# Designing an antibody against a bacterial glyoxalase-family protein

Our target is a bacterial glyoxalase/bleomycin resistance/extradiol dioxygenase family protein.

Target sequence: MLHHVSFGVADIERSAAFYDAVLGALGYVRVWEDLRPNEPDQAVGYGLPGGGDKFTLKLRDERARSPGAGFHLAFAAPSRQAVSQFHQAALAHGGVDNGGPGLRAHYGPTYFAAFVIDPDGHHIEAVCKSER

Starting antibody Fv, numbered sequentially along each chain: VH: EVQLVQSGAEVKKPGESLKISCKGSGYIFAIFYIGWVRQMPGKGLEWMGIILPGSGYTRYSPSFQGQVTISADKSISTAYLQWSSLKASDTAMYYCARLGPMDRGFDFWGQGTLVTVSS VL: DIVMTQSPDSLAVSLGERATINCKSSQSLPAGVGGIYYLAWYQQKPGQPPKLLIYWASTRASGVPDRFSGSGSGTDFTLTISSLQAEDVAVYYCQQYQSSIYTFGQGTKVEIK

Predicted structure:
Amino acid sequence: MLHHVSFGVADIERSAAFYDAVLGALGYVRVWEDLRPNEPDQAVGYGLPGGGDKFTLKLRDERARSPGAGFHLAFAAPSRQAVSQFHQAALAHGGVDNGGPGLRAHYGPTYFAAFVIDPDGHHIEAVCKSER
Amino acid sequence: EVQLVQSGAEVKKPGESLKISCKGSGYIFAIFYIGWVRQMPGKGLEWMGIILPGSGYTRYSPSFQGQVTISADKSISTAYLQWSSLKASDTAMYYCARLGPMDRGFDFWGQGTLVTVSS
Amino acid sequence: DIVMTQSPDSLAVSLGERATINCKSSQSLPAGVGGIYYLAWYQQKPGQPPKLLIYWASTRASGVPDRFSGSGSGTDFTLTISSLQAEDVAVYYCQQYQSSIYTFGQGTKVEIK
């Protein structure tokens, strides 16, 4: 299945602060980083503690942006509470609300998700498919 | 209102262990970094490390790596700073502080915990 | 490692006069989106914890009086108190907080002349 995904971001400090909080709510942490002031090729990788990166932020210029309509990335959440905390973290850290925590029955009877837009315009989602 | 309330002053001898606490209230504790800052008597501020309580992700200043342990218990909204064996040179005021949203610096500070280590 | 150096170490200013504190980084600090620098200023009065004054180099924190302003770019940053008041007697610290490193300057003590 998918091995990893990367997003281009305009401001790595801003995006790392955002993703630390939102992915932390889902149990993901920085697993590596390459942060060098004024260097053009900086990056931060996220995954499960002790594991490899599954999601990476890559510094680009201010032209970094979402691929466009229909694109989004969904992160697996371990619980419905984690989905809610992901949404709270995103709103606290400069994200835009794109659908509050709740059931999305048209995707399945236990599909509990929240939707936000990150600081660079990427549409992201956290989803839990269990009743808990 | 955001508050950080630290544990009380400590008087210790060299070689003793110590764990001091910082309890946050008035905000969602798990989603903001907590930093620890040392201020030695008559000296400036020194960043020791940070923790994100929701994930447990920690980062230490190089000067403090291996010297202290930073931890958190998000279920009781509390961060900790811990020594396994205190030295007289650990005598200082210790502050906890929250890193504000959108990288706004340390926007709320605890009242400080004075640690005195003497024979 | 980035070193933040403040000047002067100590400053005496008459009430109502301008106080200027400089903070210099050993490396150029990169600008984020919108020209933001990840540099903060703190005030610490005797016997009190530090208080955030300025973040993003030039943005006043909530509740901070208009007489406090921050400016600068790259390696050189400035805190200005436009009209010193008695309650402004304190030690002032700059801090860079980028690249997962949080470095304070050594502090500048401000006194009334």

Every structure here is a prediction, and every verdict on binding is computed from those structures, not measured.

## 1. H:Ser55Thr and L:Gly32Leu

We begin with H:Ser55Thr and L:Gly32Leu, where H: and L: mark the antibody's heavy and light chains and unprefixed residues are the target's. This variant ranks far worse than the start. H:Ser55, in CDR-H2, grazes Gly24, Tyr28 and Val29, while L:Gly32, in CDR-L1, just reaches Asp11. The added bulk may be hard to accommodate, but the variant has no reliable pose in which to check.

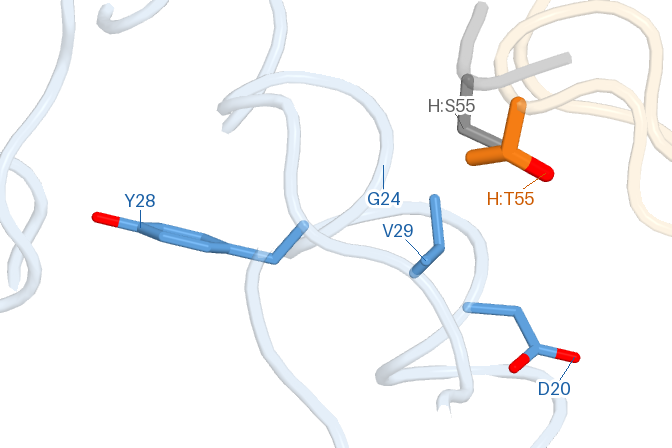
H:Ser55Thr near the target's Gly24, Tyr28 and Val29, with the old side chain gray, the new one orange and target residues blue. Throughout, dashed lines are the polar contacts of just the one model drawn; the text follows the consensus of the predictions, so the two can differ.

## 2. H:Gly54Asn and L:Val33Pro

Next come H:Gly54Asn and L:Val33Pro, and the modelled interface deteriorates sharply, leaving placement uncertain. H:Gly54 only brushes Gly24, but L:Val33 rests against Ala10, Asp11 and Arg14 and makes a backbone hydrogen bond to Asp11. Proline has no backbone NH and restricts a loop's shape, so it could disrupt that arrangement, though either change may be responsible.

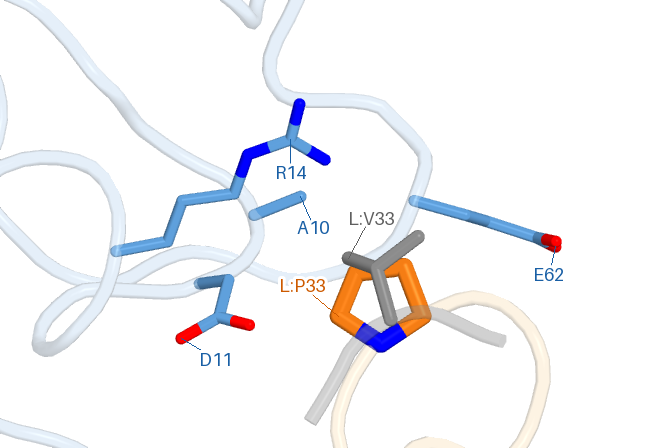
L:Val33Pro beside the target's Ala10, Asp11 and Arg14.

## 3. H:Phe32Met and L:Ser100Asn

Pairing H:Phe32Met with L:Ser100Asn is predicted to be strongly deleterious. In the starting design, H:Phe32 of CDR-H1 leans on the helical His93, and L:Ser100 of CDR-L3 skims Arg30, Glu33 and Leu35. We trade a ring for a flexible chain and enlarge a small polar residue. With no dependable model of the complex, we cannot separate their effects.

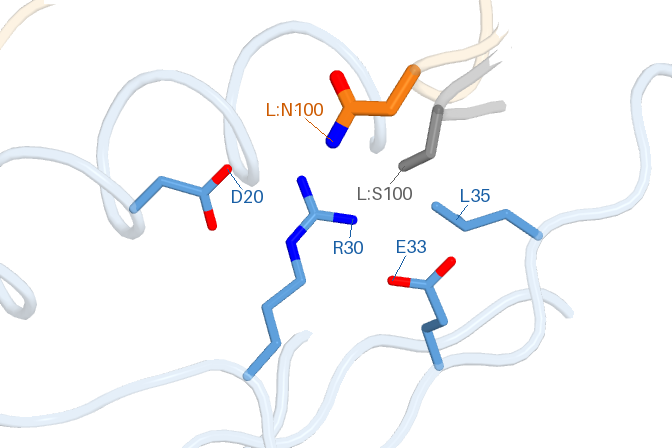
L:Ser100Asn with the target's Arg30, Glu33 and Leu35.

## 4. H:Tyr57Arg and L:Leu29Phe

H:Tyr57Arg with L:Leu29Phe ranks far worse and yields no trustworthy pose. H:Tyr57 does two jobs on the target's strands, lying against Arg30 and hydrogen bonding to Glu33. Arginine might suit Glu33, but it would bring another positive charge toward Arg30, which already has H:Arg59 nearby. L:Leu29 has only a glancing contact with Asn38, although a ring there could disturb its own loop.

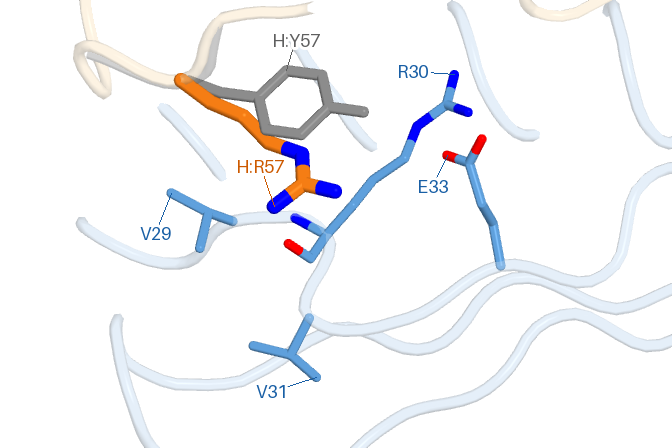
H:Tyr57Arg laid onto the earlier design's pose, near the target's Arg30 and Glu33.

## 5. H:Ile28Gln and L:Ser100Trp

Now take H:Ile28Gln and L:Ser100Trp, which together are predicted to be very damaging. H:Ile28 offers a branched hydrocarbon surface to Gln88, and glutamine makes that surface polar. Tryptophan puts the largest side chain where serine already reaches the target. Crowding is plausible, but the complex is too uncertain to show it.

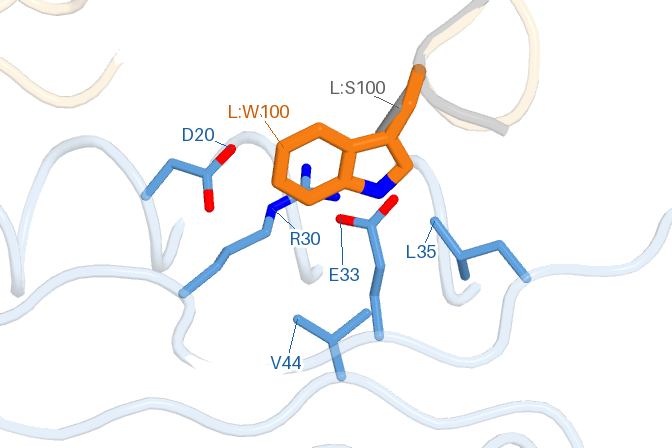
L:Ser100Trp laid onto the earlier design's pose, by the target's Arg30, Glu33 and Leu35.

## 6. H:Tyr57Lys and L:Ser100Pro

With H:Tyr57Lys and L:Ser100Pro, the modelled interface deteriorates severely, and no clear pose emerges. Like arginine, lysine removes the ring beside Arg30 and introduces a like charge. Proline may also distort CDR-L3, where the neighboring L:Ser99 hydrogen bonds to Glu13.

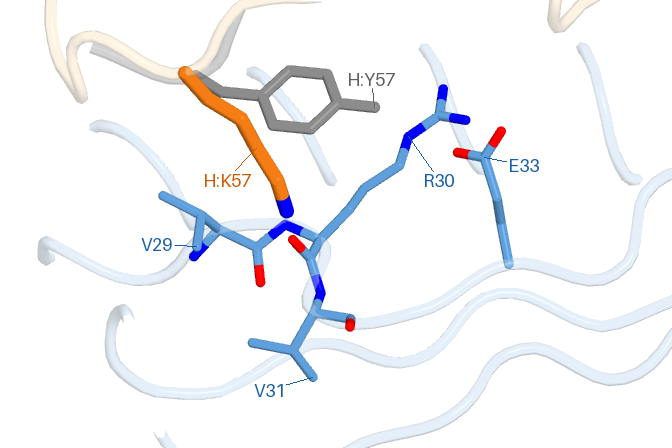
H:Tyr57Lys laid onto the earlier design's pose, next to the target's Arg30 and Glu33.

## 7. H:Ala30Thr and L:Ser100Gly

The variant carrying H:Ala30Thr and L:Ser100Gly ranks worse, so the start remains the running best. H:Thr30 grazes Gln85 just as alanine does, while L:Gly100 gives up serine's light contacts. Nearby, H:Ile31 loses its packing against Gln85. Threonine may be shifting CDR-H1, but that is only an inference.

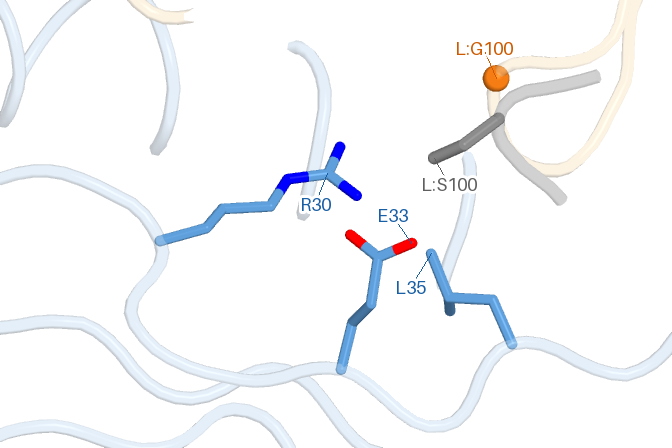
L:Ser100Gly and the target's Arg30, Glu33 and Leu35.

## 8. H:Phe32Leu and H:Asp103Leu

Combining H:Phe32Leu and H:Asp103Leu is predicted to be beneficial, and both changes enter the running best. Look at CDR-H3, where H:Asp103 hovers near Glu13, Arg14 and Ala17 on a target helix. Leucine now packs against Glu13 and Ala17, removing a negative charge near the glutamate and giving the alanine a nonpolar partner.

Meanwhile, H:Leu32 touches His93 more lightly than phenylalanine does, and H:Ile31 loses its hold on Gln85. The contacts point toward H:Leu103 as the source of the gain, although it is not tested alone.

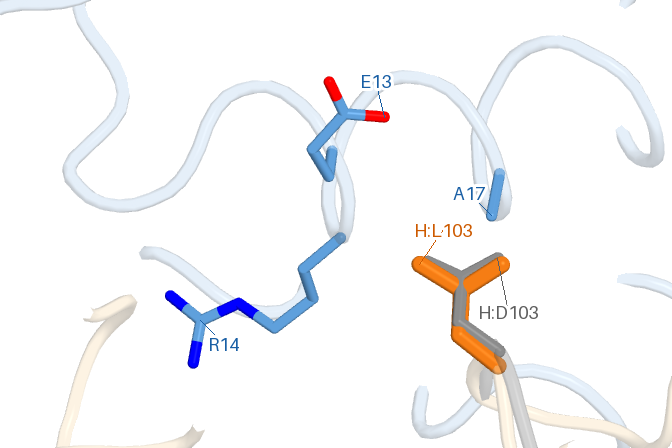
H:Asp103Leu beside the target's Glu13, Arg14 and Ala17.

## 9. H:Ser55Asp and L:Tyr38Phe

On this new background, H:Ser55Asp with L:Tyr38Phe ranks far worse, with no reliable placement. L:Tyr38 sits against Asp11 and Glu13 and hydrogen bonds to Asp11. Phenylalanine keeps the ring but lacks the hydroxyl for that bond. Aspartate, for its part, brings a charge close to Gly24 and Val29, which have no side-chain charge to balance it. Either could be costly.

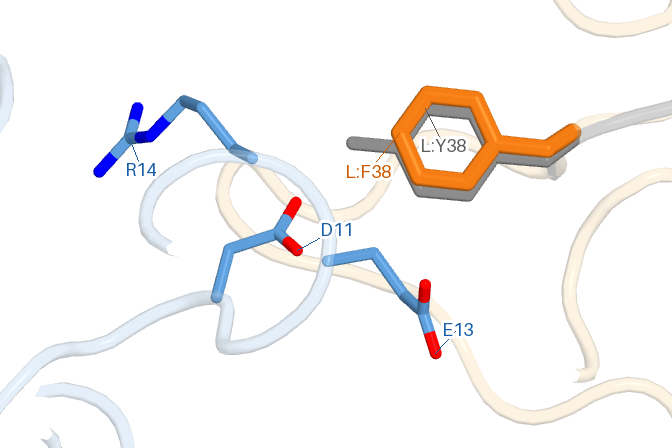
L:Tyr38Phe laid onto the earlier design's pose, with the target's Asp11, Glu13 and Arg14.

## 10. H:Ile28Tyr and H:Tyr57Trp

H:Ile28Tyr together with H:Tyr57Trp is predicted to be damaging. H:Tyr28 keeps the contact with Gln88 and adds Gln85. H:Trp57 still lies against Arg30, but the hydrogen bond to Glu33 disappears. That loss may contribute, as may the fit of either larger ring; touching more of the target does not guarantee a better design.

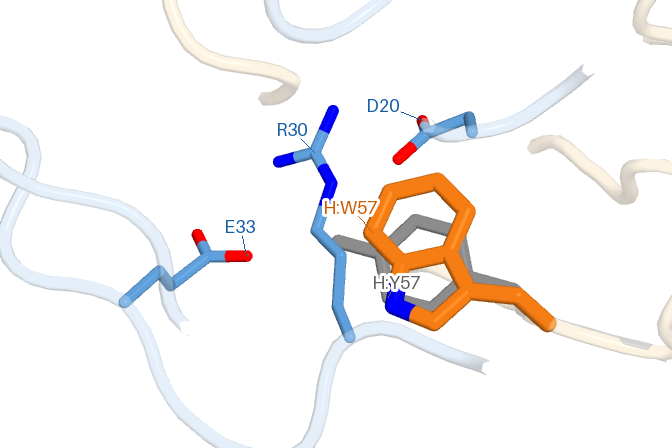
H:Tyr57Trp near the target's Arg30 and Glu33.

## 11. H:Ile31Met and L:Ser99Glu

When we make H:Ile31Met and L:Ser99Glu, the modelled interface deteriorates greatly and the pose becomes uncertain. In the running best, H:Ile31 contacts Ala89 and makes a backbone hydrogen bond to His93, while L:Ser99 rests on Pro37. Glutamate would sit close to Glu13, so repulsion is a reasonable suspicion. Methionine may also fit the helix less snugly than isoleucine.

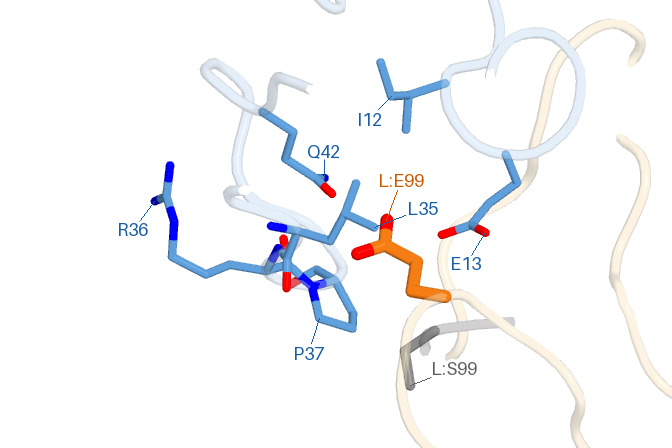
L:Ser99Glu laid onto the earlier design's pose, among the target's Glu13, Leu35 and Pro37.

## 12. H:Tyr57Phe, L:Gly34Asn and L:Tyr38Arg

Here we have H:Tyr57Phe, L:Gly34Asn and L:Tyr38Arg. The combination is predicted to be neutral, and we keep the running best. H:Phe57 stays against Arg30 without bonding to Glu33, so that bond appears dispensable in this setting. L:Arg38 exchanges tyrosine's packing and hydrogen bond for a salt bridge to Asp11. Neither L:Gly34 nor its replacement makes a consistent contact. Gains and losses may be cancelling.

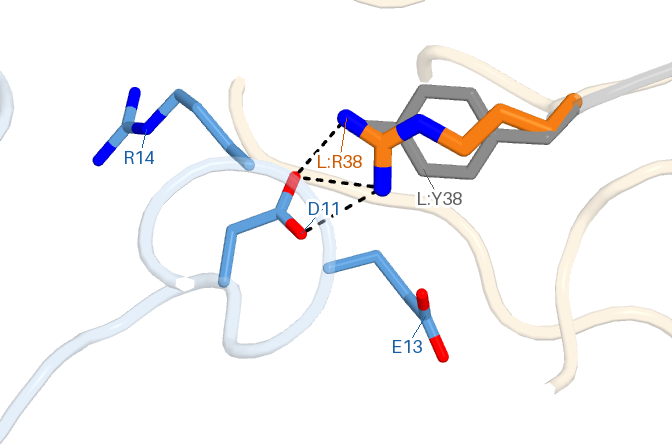
L:Tyr38Arg by the target's Asp11, Glu13 and Arg14.

## 13. L:Gly32Arg and L:Ser100Gly

L:Gly32Arg with L:Ser100Gly ranks better and becomes the running best. Where glycine scarcely reaches Asp11, L:Arg32 packs against it and forms a salt bridge, a natural match for this acidic loop residue. L:Gly100 only brushes Glu13.

The surroundings shift too. L:Tyr97 gains packing and a hydrogen bond with Glu13, and H:Leu52 picks up Ala21, while L:Pro30 loses Pro37 and Asn38, and L:Val33 loses Arg14. Since L:Ser100Gly also appears in the poorer variant 7, arginine is the likelier contributor, though the partner change and background both differ.

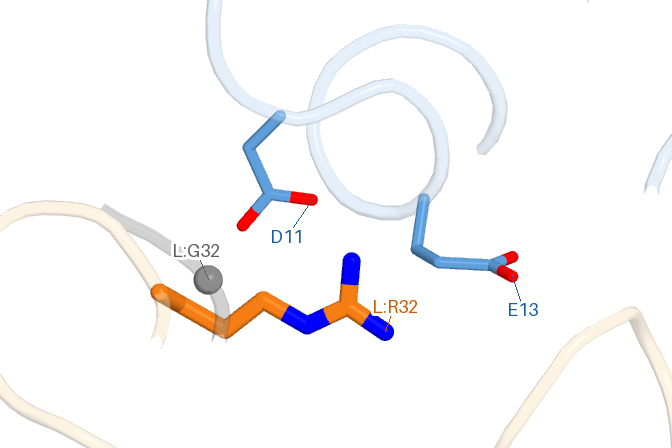
L:Gly32Arg with the target's Asp11 and Glu13.

## 14. H:Leu99Ala, H:Pro101Gly and L:Ser28Val

With H:Leu99Ala, H:Pro101Gly and L:Ser28Val, the modelled interface improves, and we carry all three forward. Their own contacts do not explain why. H:Ala99, like leucine, stays clear of the target; H:Gly101, like proline, skims Ala92 and His93; and L:Val28 keeps the backbone hydrogen bond to Asn38.

Elsewhere, H:Ile31 gains Gln85 and Gln88, and L:Pro30 recovers Asn38, although L:Tyr97 loses its hydrogen bond to Glu13. Perhaps a less bulky, more flexible CDR-H3 lets the neighboring loops settle.

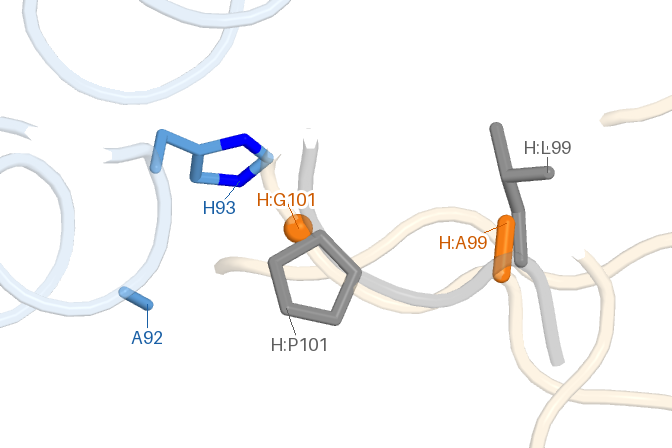
H:Pro101Gly and H:Leu99Ala, shown with the target's Ala92 and His93.

## 15. H:Ile31Phe and H:Leu52Val

H:Ile31Phe plus H:Leu52Val is predicted to be strongly deleterious. H:Phe31 retains Gln85, Ala89 and the backbone bond to His93 but loses Gln88, and H:Val52 still meets Asp20. H:Ile28 also loses Gln88, and L:Pro30 leaves Asn38. New packing of H:Tyr33 on Ala17 and H:Ser55 on Val29, with H:Arg59 farther from Arg30, does not make up for it. The ring may be displacing CDR-H1 along the helix, though these shifts hardly explain so large a drop.

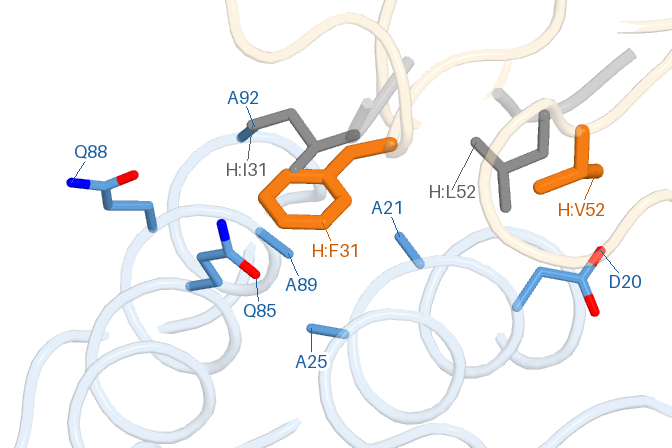
H:Ile31Phe and H:Leu52Val with the target's Asp20, Gln85, Gln88 and Ala89.

## 16. L:Arg32Lys and L:Ser99Met

L:Arg32Lys and L:Ser99Met are predicted to be tolerated, ranking about level with the running best, which we retain. L:Lys32 preserves the salt bridge to Asp11, packs against it and adds a bridge to Glu13. L:Met99 keeps the backbone bond to Glu13 and the contacts with Leu35 and Pro37, trading serine's side-chain hydrogen bond for packing on Glu13. L:Val33 gains Ala10, while H:Tyr57 loses a hydrogen bond to Arg30. The exchanges seem to balance.

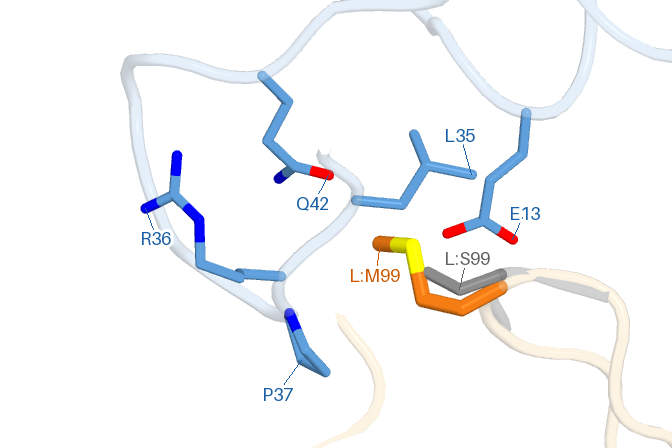
L:Ser99Met among the target's Glu13, Leu35 and Pro37.

## What this target wants

The best design overall is variant 14, which ranks far better than the start and has a confidently predicted interface. It carries H:Phe32Leu, H:Leu99Ala, H:Pro101Gly, H:Asp103Leu, L:Ser28Val, L:Gly32Arg and L:Ser100Gly.

Its sequence is: VH: EVQLVQSGAEVKKPGESLKISCKGSGYIFAILYIGWVRQMPGKGLEWMGIILPGSGYTRYSPSFQGQVTISADKSISTAYLQWSSLKASDTAMYYCARAGGMLRGFDFWGQGTLVTVSS VL: DIVMTQSPDSLAVSLGERATINCKSSQVLPARVGGIYYLAWYQQKPGQPPKLLIYWASTRASGVPDRFSGSGSGTDFTLTISSLQAEDVAVYYCQQYQSGIYTFGQGTKVEIK

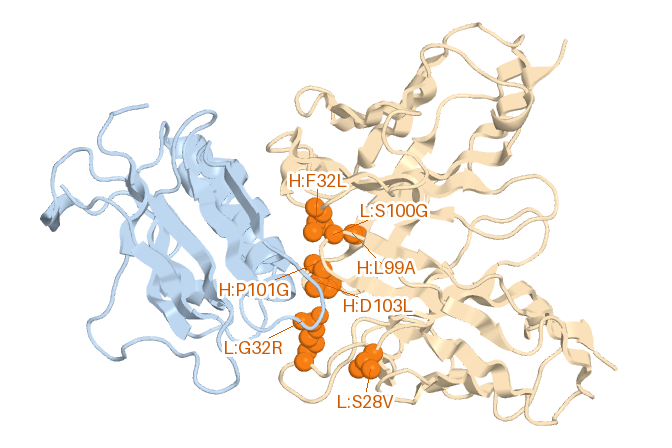
The whole final complex, with the target pale blue, the antibody pale orange and side chains that differ from the start as orange spheres.

Because the changes always come in groups, our lessons about single positions are inferences. Around the acidic Asp11 and Glu13, the predictions favor positive charge and hydrogen-bond donors: arginine or lysine at L:32, and tyrosine or perhaps arginine at L:38. They favor an uncharged serine or methionine at L:99, and a nonpolar leucine at H:103 against Glu13 and Ala17.

Along the helix from Gln85 to His93, the predictions favor keeping the branched H:Ile28 and H:Ile31, with H:Leu32 and H:Met102 covering His93. H:Tyr33 and H:Leu52 hold Asp20. At Arg30 and Glu33, they favor tyrosine or perhaps phenylalanine at H:57, beside the salt bridge from H:Arg59 to Glu33. Small residues at H:99, H:101 and L:100 accompany the gains despite making little contact.

The choices to avoid, each seen only alongside another change, are positive charge at H:57, negative charge at L:99 or H:55, a purely nonpolar side chain at L:32 or L:38, proline at L:33, and larger residues at H:31 or L:100.